# Side-chain changes in a nanobody against an integrating conjugative element protein

The starting design is a 118-residue nanobody modelled against an integrating conjugative element protein from Pseudomonadaceae. All structures and binding effects described here are computed, and none has been measured.

Target sequence: MAAIASAQAETWVVTDRAHPVTLPAGVRLIQLDEQQRLEDLLSRSLPDDPEQAARAAQRVMNSPQGQRLQQELAKAQQDLTDAWSVGVAKIPAVVVDRRYVVYGQPDVAAALRLIEARRTR

Starting nanobody: QVQLQESGGGLVQAGGSLRLSCAASGSTSSIDAMGWYRQAPGKEREFVAAIPPGGITLYADSVKGRFTISRDNAKNTVYLQMNSLKPEDTAVYYCAVAEPGEPIFGYWGQGTQVTVSS

A model of the two together, with the target as the first chain:
Amino acid sequence: MAAIASAQAETWVVTDRAHPVTLPAGVRLIQLDEQQRLEDLLSRSLPDDPEQAARAAQRVMNSPQGQRLQQELAKAQQDLTDAWSVGVAKIPAVVVDRRYVVYGQPDVAAALRLIEARRTR
Amino acid sequence: QVQLQESGGGLVQAGGSLRLSCAASGSTSSIDAMGWYRQAPGKEREFVAAIPPGGITLYADSVKGRFTISRDNAKNTVYLQMNSLKPEDTAVYYCAVAEPGEPIFGYWGQGTQVTVSS
Repeated sequence: MAAIASAQAETWVVTDRAHPVTLPAGVRLIQLDEQQRLEDLLSRSLPDDPEQAARAAQRVMNSPQGQRLQQELAKAQQDLTDAWSVGVAKIPAVVVDRRYVVYGQPDVAAALRLIEARRTR
Repeated sequence: QVQLQESGGGLVQAGGSLRLSCAASGSTSSIDAMGWYRQAPGKEREFVAAIPPGGITLYADSVKGRFTISRDNAKNTVYLQMNSLKPEDTAVYYCAVAEPGEPIFGYWGQGTQVTVSS
């Protein structure tokens, strides 16, 4: 029995909500608009008055919901960094092992079959 | 249309510092994320740092703790403060911007050379 150091090939799907995809299990979804979405959601929950908004934001950030939000923001920031570091040229993109890329295929399972066919020749 | 002009490159000894600037002109309502990439001879262009409009700062692992990105929205200018420079930082540095609602960088400057000698 061989040890599996990365049980799944490192598969990323880089997209946003304007470019929906069909996902199989076991892939990492990178939603490039997630950082902005989370900021917008927080902003919408705040009063219009700046002093009241600042107090409300602090209360949220000090809550269990705020801890979850910070974790979600950190993930969204890392996702942006990873997508920018790989240099995807368009979305949706299916990226395997930071190396093999299929663009413009919203059926991610189909994109993975194309990549696998290329890798095995 | 957005035009980008980098400045601040040059020759510096290892351990030194440089500050790059990139001014955007033209249709400035078309600017969302701003960032920096670099390309050394014989290598692929690599991500360095970016700053979306909300002001969070994002960095490649190779420059974290040494480089600082910032922006002045009134001047449509992005900056890269590069400290503790190493010969491996030698490259042409490119400014890049994204359009609103587009997370992919679509506008690029012509680049400024940074050379770090040992």

Numbering runs sequentially along each chain and follows no antibody scheme. The nanobody sits around the target's Trp84, a helical residue touched by Ala33 of CDR1, Phe47 of the framework, Ala50 and Leu58 of CDR2, and Phe105 of CDR3. Framework Tyr37 hydrogen-bonds to the backbone of Trp84, and the backbone of Pro103 in CDR3 also bonds to this tryptophan. On one side, the nanobody's Ile56 and Leu58 reach target Gln35, Gln77 and Leu80. On the other, its Pro103 and Ile104 meet the target loop residues Leu32, Val88 and Ala89.

Each variant makes one change to the nanobody and is compared with the working design, the best found up to that point.

1. Changing isoleucine 56 to leucine is predicted to be severely damaging. Ile56 rests against target Gln35 and Gln77, whereas the variant has no reliable docked position. The two isomers branch at different carbons, so shape may matter here, but the contacts do not establish a cause. Ile56 stays.

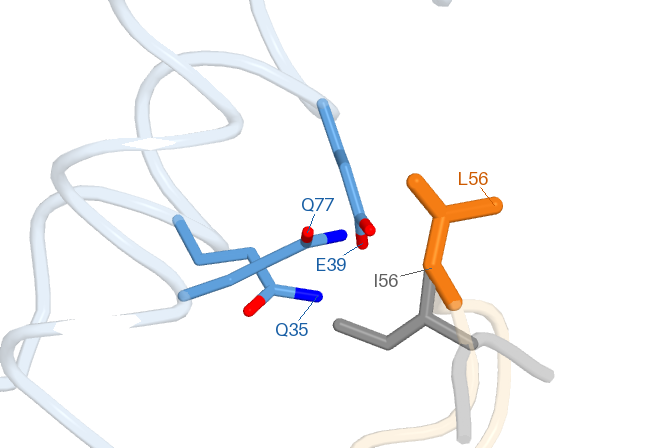
Isoleucine 56 to leucine near target Gln35, Glu39 and Gln77, with the old side chain gray, the new one orange and target residues blue. Only one of the repeated predictions is pictured each time, with dashes for its possible hydrogen bonds; the description keeps to bonds found in a majority of the models.

2. With leucine 58 changed to proline, the variant ranks far lower. Leu58 spans target Gln77, Leu80 and Trp84, and without it the model cannot place the nanobody with confidence. Proline has less reach and lacks a backbone NH, so it probably removes packing and may disturb the local strand. The change is dropped.

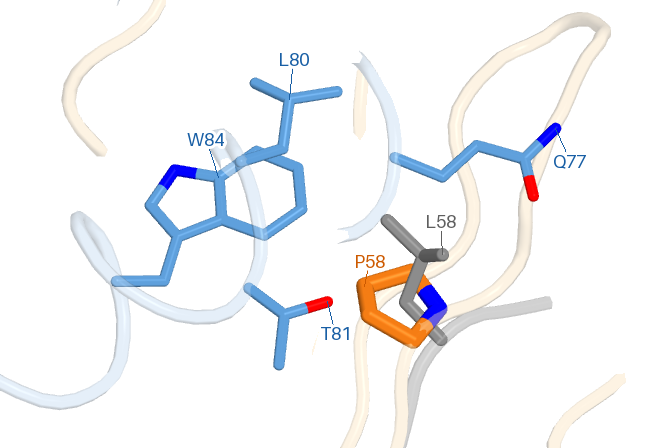
Leucine 58 to proline, laid onto the earlier design's pose, with target Gln77, Leu80, Thr81 and Trp84.

3. Glycine 54 to serine, in CDR2, is predicted to be tolerated, without a gain. Glycine only grazes target Glu39, while serine hydrogen-bonds to it. Such a bond may do little more than replace the ones both groups make with water. The working design keeps glycine.

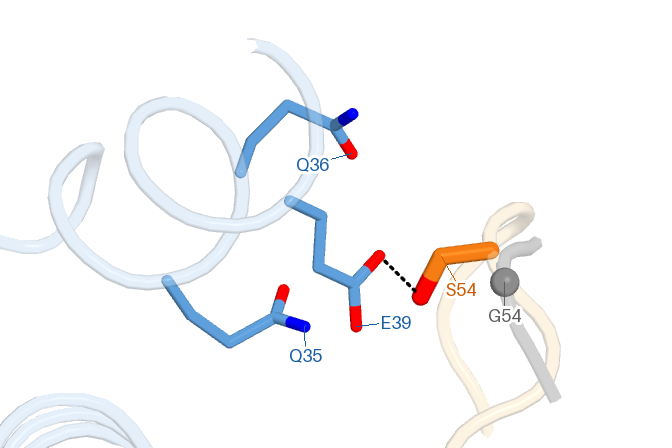
Glycine 54 to serine beside target Gln35, Gln36 and Glu39.

4. Isoleucine 104 to proline comes out far behind in the prediction. The isoleucine lies against target Val88 and Ala89, and the proline variant finds no dependable pose. A second consecutive proline probably constrains CDR3 while withdrawing a nonpolar side chain from the target's loop. Ile104 remains.

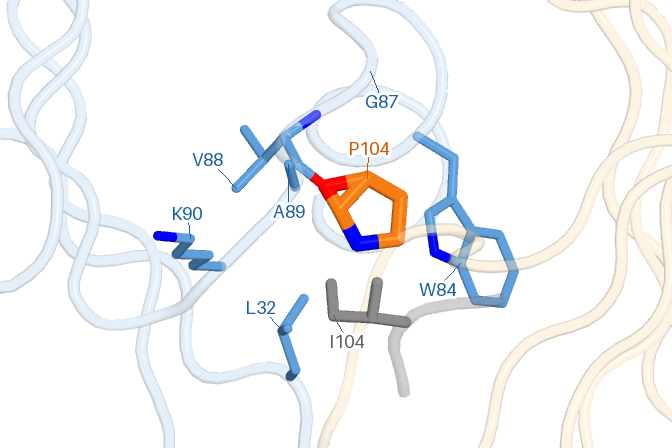
Isoleucine 104 to proline with target Leu32, Trp84, Gly87, Val88, Ala89 and Lys90.

5. Proline 103 to phenylalanine is predicted to be advantageous. The position keeps its contact with target Leu32 and its backbone hydrogen bond to Trp84, and now also reaches Asp33. The neighboring Ile104 gains a contact with Leu32 as well. The larger ring likely covers more of the target while preserving the backbone anchor. This variant becomes the working design.

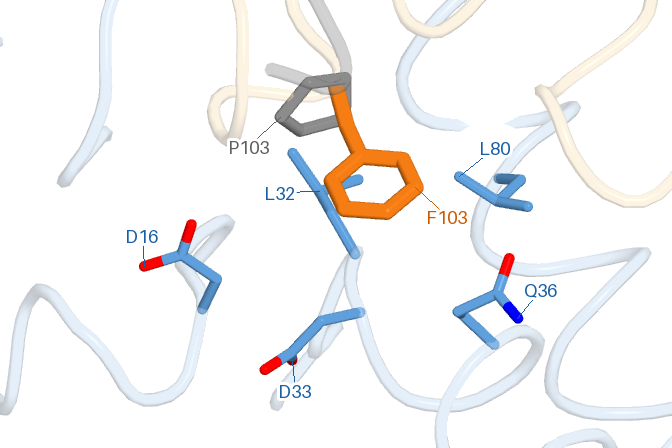
Proline 103 to phenylalanine among target Asp16, Leu32, Asp33, Gln36 and Leu80.

6. When phenylalanine 105 is changed to leucine, the design ranks much lower. Phe105 lies against target Trp84, and the leucine variant has no well-defined binding position. A flat aromatic ring may fit against the tryptophan in a way that a smaller, branched side chain cannot. Phe105 is retained.

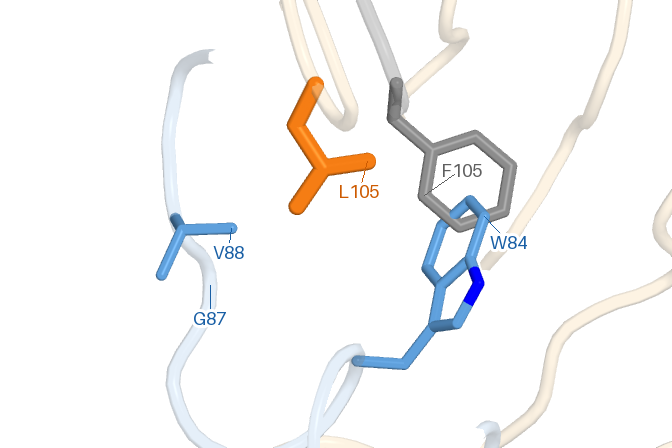
Phenylalanine 105 to leucine near target Trp84, Gly87 and Val88.

7. Aspartate 32 to asparagine, in the nanobody's CDR1, comes out ahead in the prediction. Neither residue makes a persistent contact with the target, so the contacts do not explain the gain. Removing a negative charge could alter longer-range electrostatics or the loop's conformation, but this is conjecture. Asn32 is carried forward alongside Phe103.

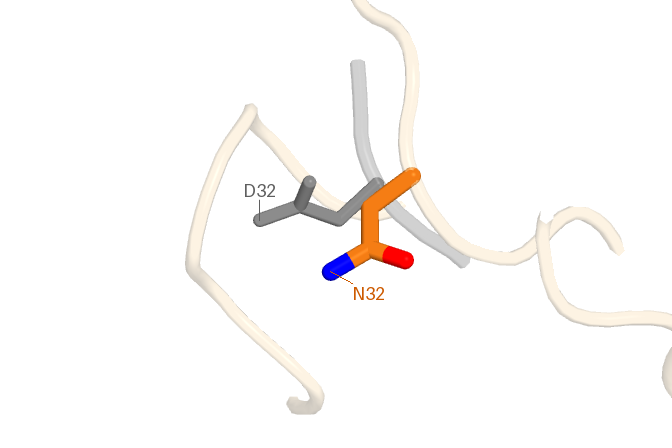
Aspartate 32 to asparagine, with no target residue close enough to be drawn.

8. Isoleucine 104 to leucine ranks about level with the working design. Isoleucine now touches target Leu32, Val88, Ala89 and Ile91, and leucine keeps the first two while exchanging the others for Lys90. Taken with the proline result, this suggests that the site needs nonpolar bulk but allows some freedom in its shape. Ile104 stays.

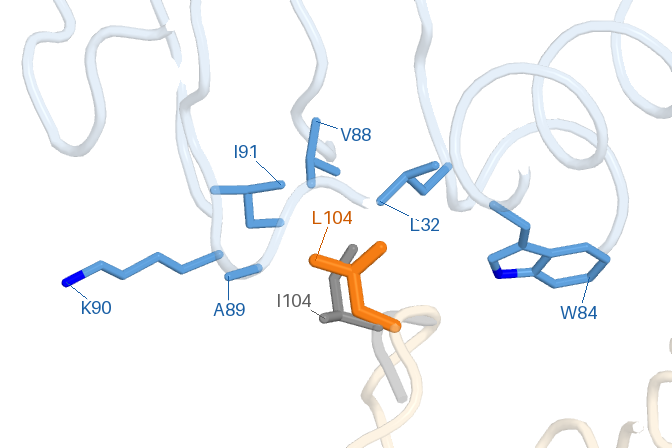
Isoleucine 104 to leucine with target Leu32, Trp84, Val88, Ala89, Lys90 and Ile91.

9. Phenylalanine 105 to leucine, now in the design carrying Asn32, is predicted to be strongly damaging. This time leucine does sit against target Trp84, as phenylalanine does. Touching the same partner is evidently not enough, and the area or geometry of the contact probably matters. The change is not kept.

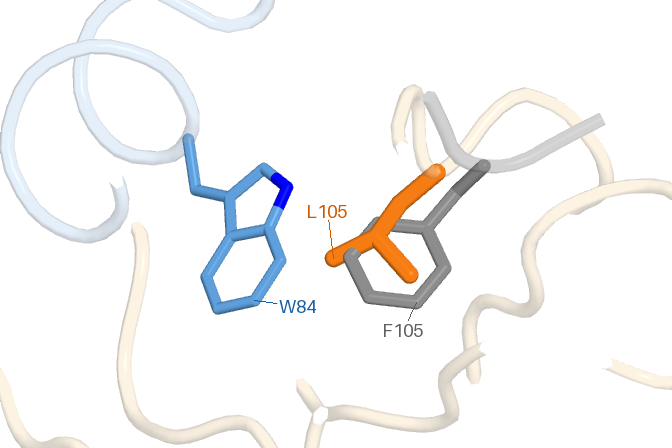
Phenylalanine 105 to leucine beside target Trp84.

10. Changing proline 52 to leucine, in CDR2, gives a variant that ranks higher. Proline scarcely reaches target Trp84, whereas leucine meets Gln35, Leu80 and Trp84. Elsewhere, the nanobody's Phe47 loses its contact with target Ser85, and Ile56 loses Gln35. A larger aliphatic side chain plausibly fills space that proline leaves open, and it may also free the backbone. Leu52 joins the working design.

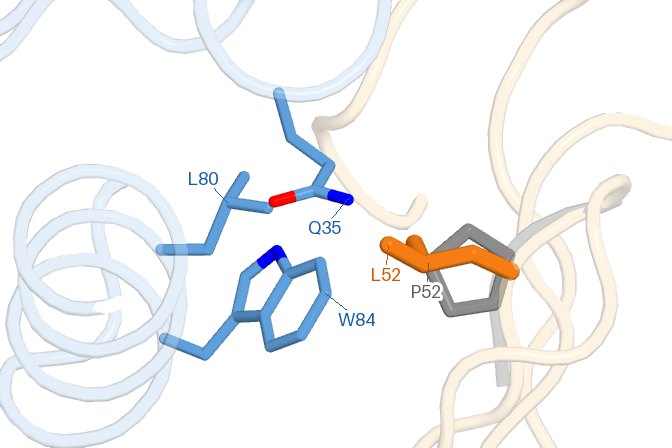
Proline 52 to leucine facing target Gln35, Leu80 and Trp84.

11. Isoleucine 56 to tryptophan is predicted to be tolerated, with no clear advantage. Isoleucine now contacts only target Gln77. Tryptophan gives that up, lies against Glu39 and Leu73, and hydrogen-bonds to Glu39. The new contacts seem merely to offset the old one, and their fit shows that this position has room for a large ring. Isoleucine is kept.

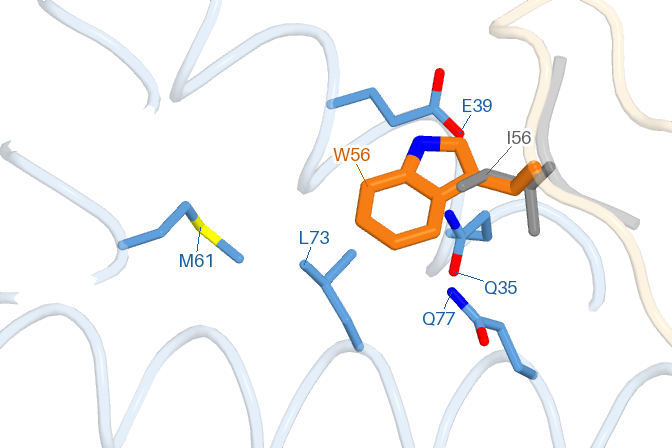
Isoleucine 56 to tryptophan with target Gln35, Glu39, Met61, Leu73 and Gln77.

12. With leucine 52 changed to isoleucine, the ranking is essentially unchanged. Isoleucine keeps the contact with target Gln35 but loses Leu80 and Trp84. This refines the lesson of variant 10: those two contacts appear dispensable, and the benefit may come from reaching Gln35 or from replacing proline. Leu52 remains.

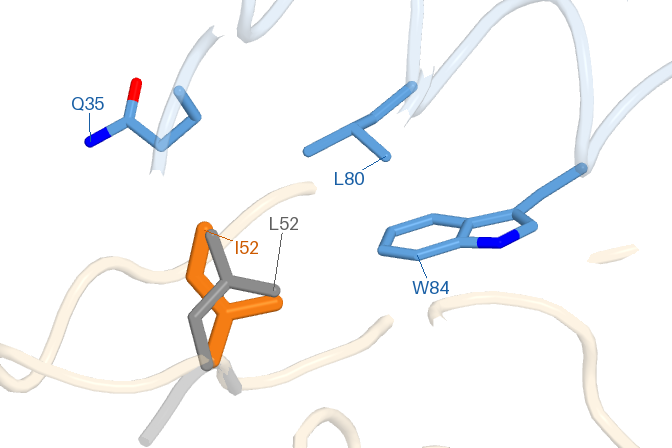
Leucine 52 to isoleucine near target Gln35, Leu80 and Trp84.

13. Phenylalanine 105 to leucine, tried with Leu52 in place, falls far behind in the prediction. Leucine still touches target Trp84, but the nanobody's Ile104 loses its contact with Ile91. The same large penalty in three backgrounds supports a need for the ring, which may also help to position its CDR3 neighbor. Phe105 stays.

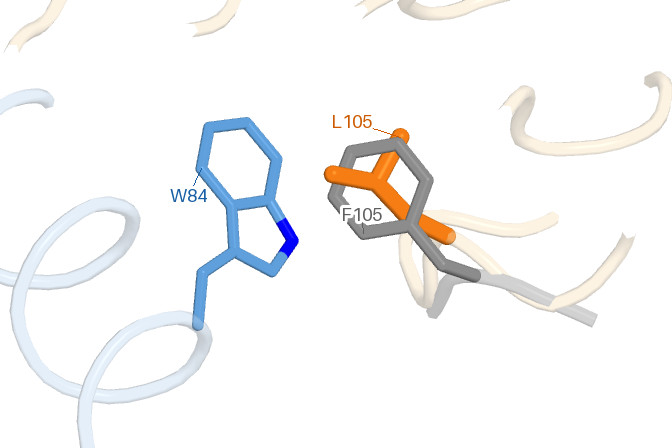
Phenylalanine 105 to leucine next to target Trp84.

14. Returning phenylalanine 103 to proline ranks lower. In the working design, Phe103 touches target Leu32, Asp33, Gln36 and Leu80. Proline keeps Leu32 and picks up Ile91 but gives up the rest, and the nanobody's Leu52 also loses Leu80. The backbone hydrogen bond to Trp84 survives, so the ring's wider coverage is the likely difference. Phe103 is retained.

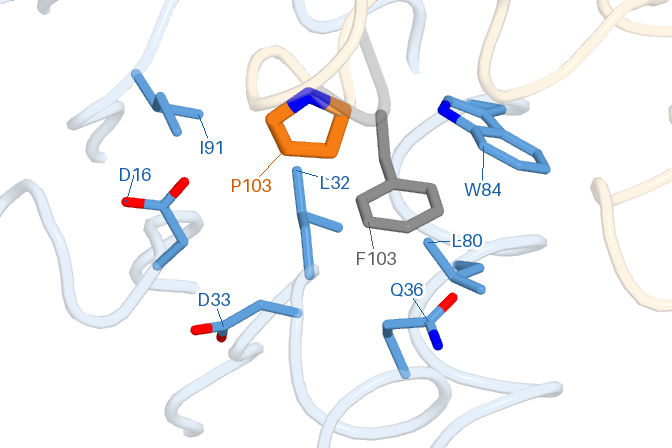
Phenylalanine 103 to proline with target Asp16, Leu32, Asp33, Gln36, Leu80, Trp84 and Ile91.

15. Isoleucine 56 to arginine is predicted to be damaging. Arginine preserves the contact with target Gln77 and adds a salt bridge to Glu39, so the contacts alone do not account for the loss. Stripping water from the charges and ordering a long side chain may cost more than the pairing returns. The change is discarded.

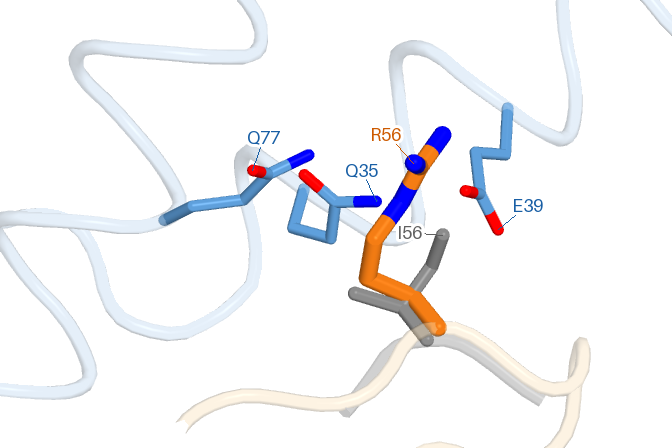
Isoleucine 56 to arginine beside target Gln35, Glu39 and Gln77.

16. Proline 100 to serine, in CDR3, comes out about even in the prediction. Neither residue holds a lasting contact with the target, although the nanobody's Phe103 loses its contact with Gln36. Neither that contact nor proline's rigidity at this position appears essential. Pro100 stays.

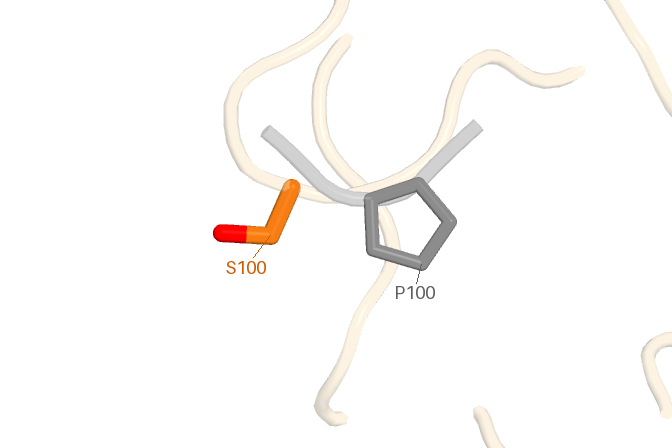
Proline 100 to serine, with no target residue near enough to be drawn.

The best design overall is variant 10, which combines aspartate 32 to asparagine, proline 52 to leucine and proline 103 to phenylalanine. It ranks far higher than the starting design, and its interface is predicted with confidence.

Final nanobody: QVQLQESGGGLVQAGGSLRLSCAASGSTSSINAMGWYRQAPGKEREFVAAILPGGITLYADSVKGRFTISRDNAKNTVYLQMNSLKPEDTAVYYCAVAEPGEFIFGYWGQGTQVTVSS

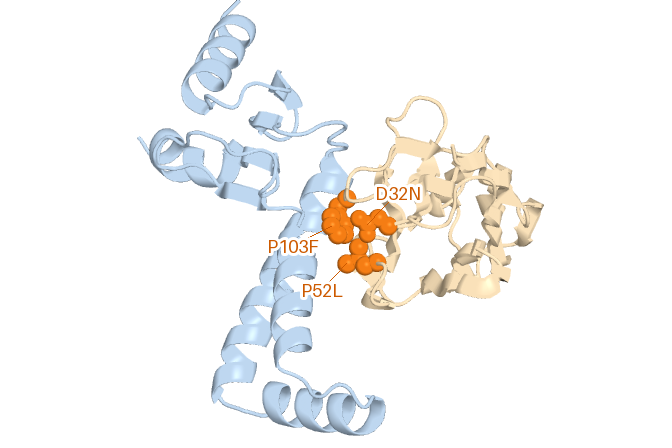
The whole final complex, with the target pale blue, the nanobody pale orange and the side chains that differ from the start as orange spheres.

The predictions favor a binder that encloses target Trp84 in nonpolar side chains. In the final nanobody, Phe47, Ala50, Leu52, Leu58 and Phe105 provide this enclosure, while Tyr37 and the backbone of Phe103 supply hydrogen bonds. Position 105 strongly prefers phenylalanine to leucine, and position 103 prefers a broad ring that extends from target Leu32 toward Asp33 and Leu80. Leucine or isoleucine suits both position 52, beside target Gln35, and position 104, against target Leu32 and Val88. Position 58 is well served by leucine, and position 56 accepts isoleucine or tryptophan. Asparagine is favored over aspartate at nanobody position 32, for reasons the contacts leave open.

The predictions argue against proline at positions 52, 58, 103 and 104, against leucine at 105, and against arginine at 56, where leucine also fares badly in the starting design. None of the three variants that add a hydrogen bond or salt bridge to target Glu39 comes out ahead, so well-fitted nonpolar packing around Trp84 and Leu32 is the more promising route to higher predicted affinity.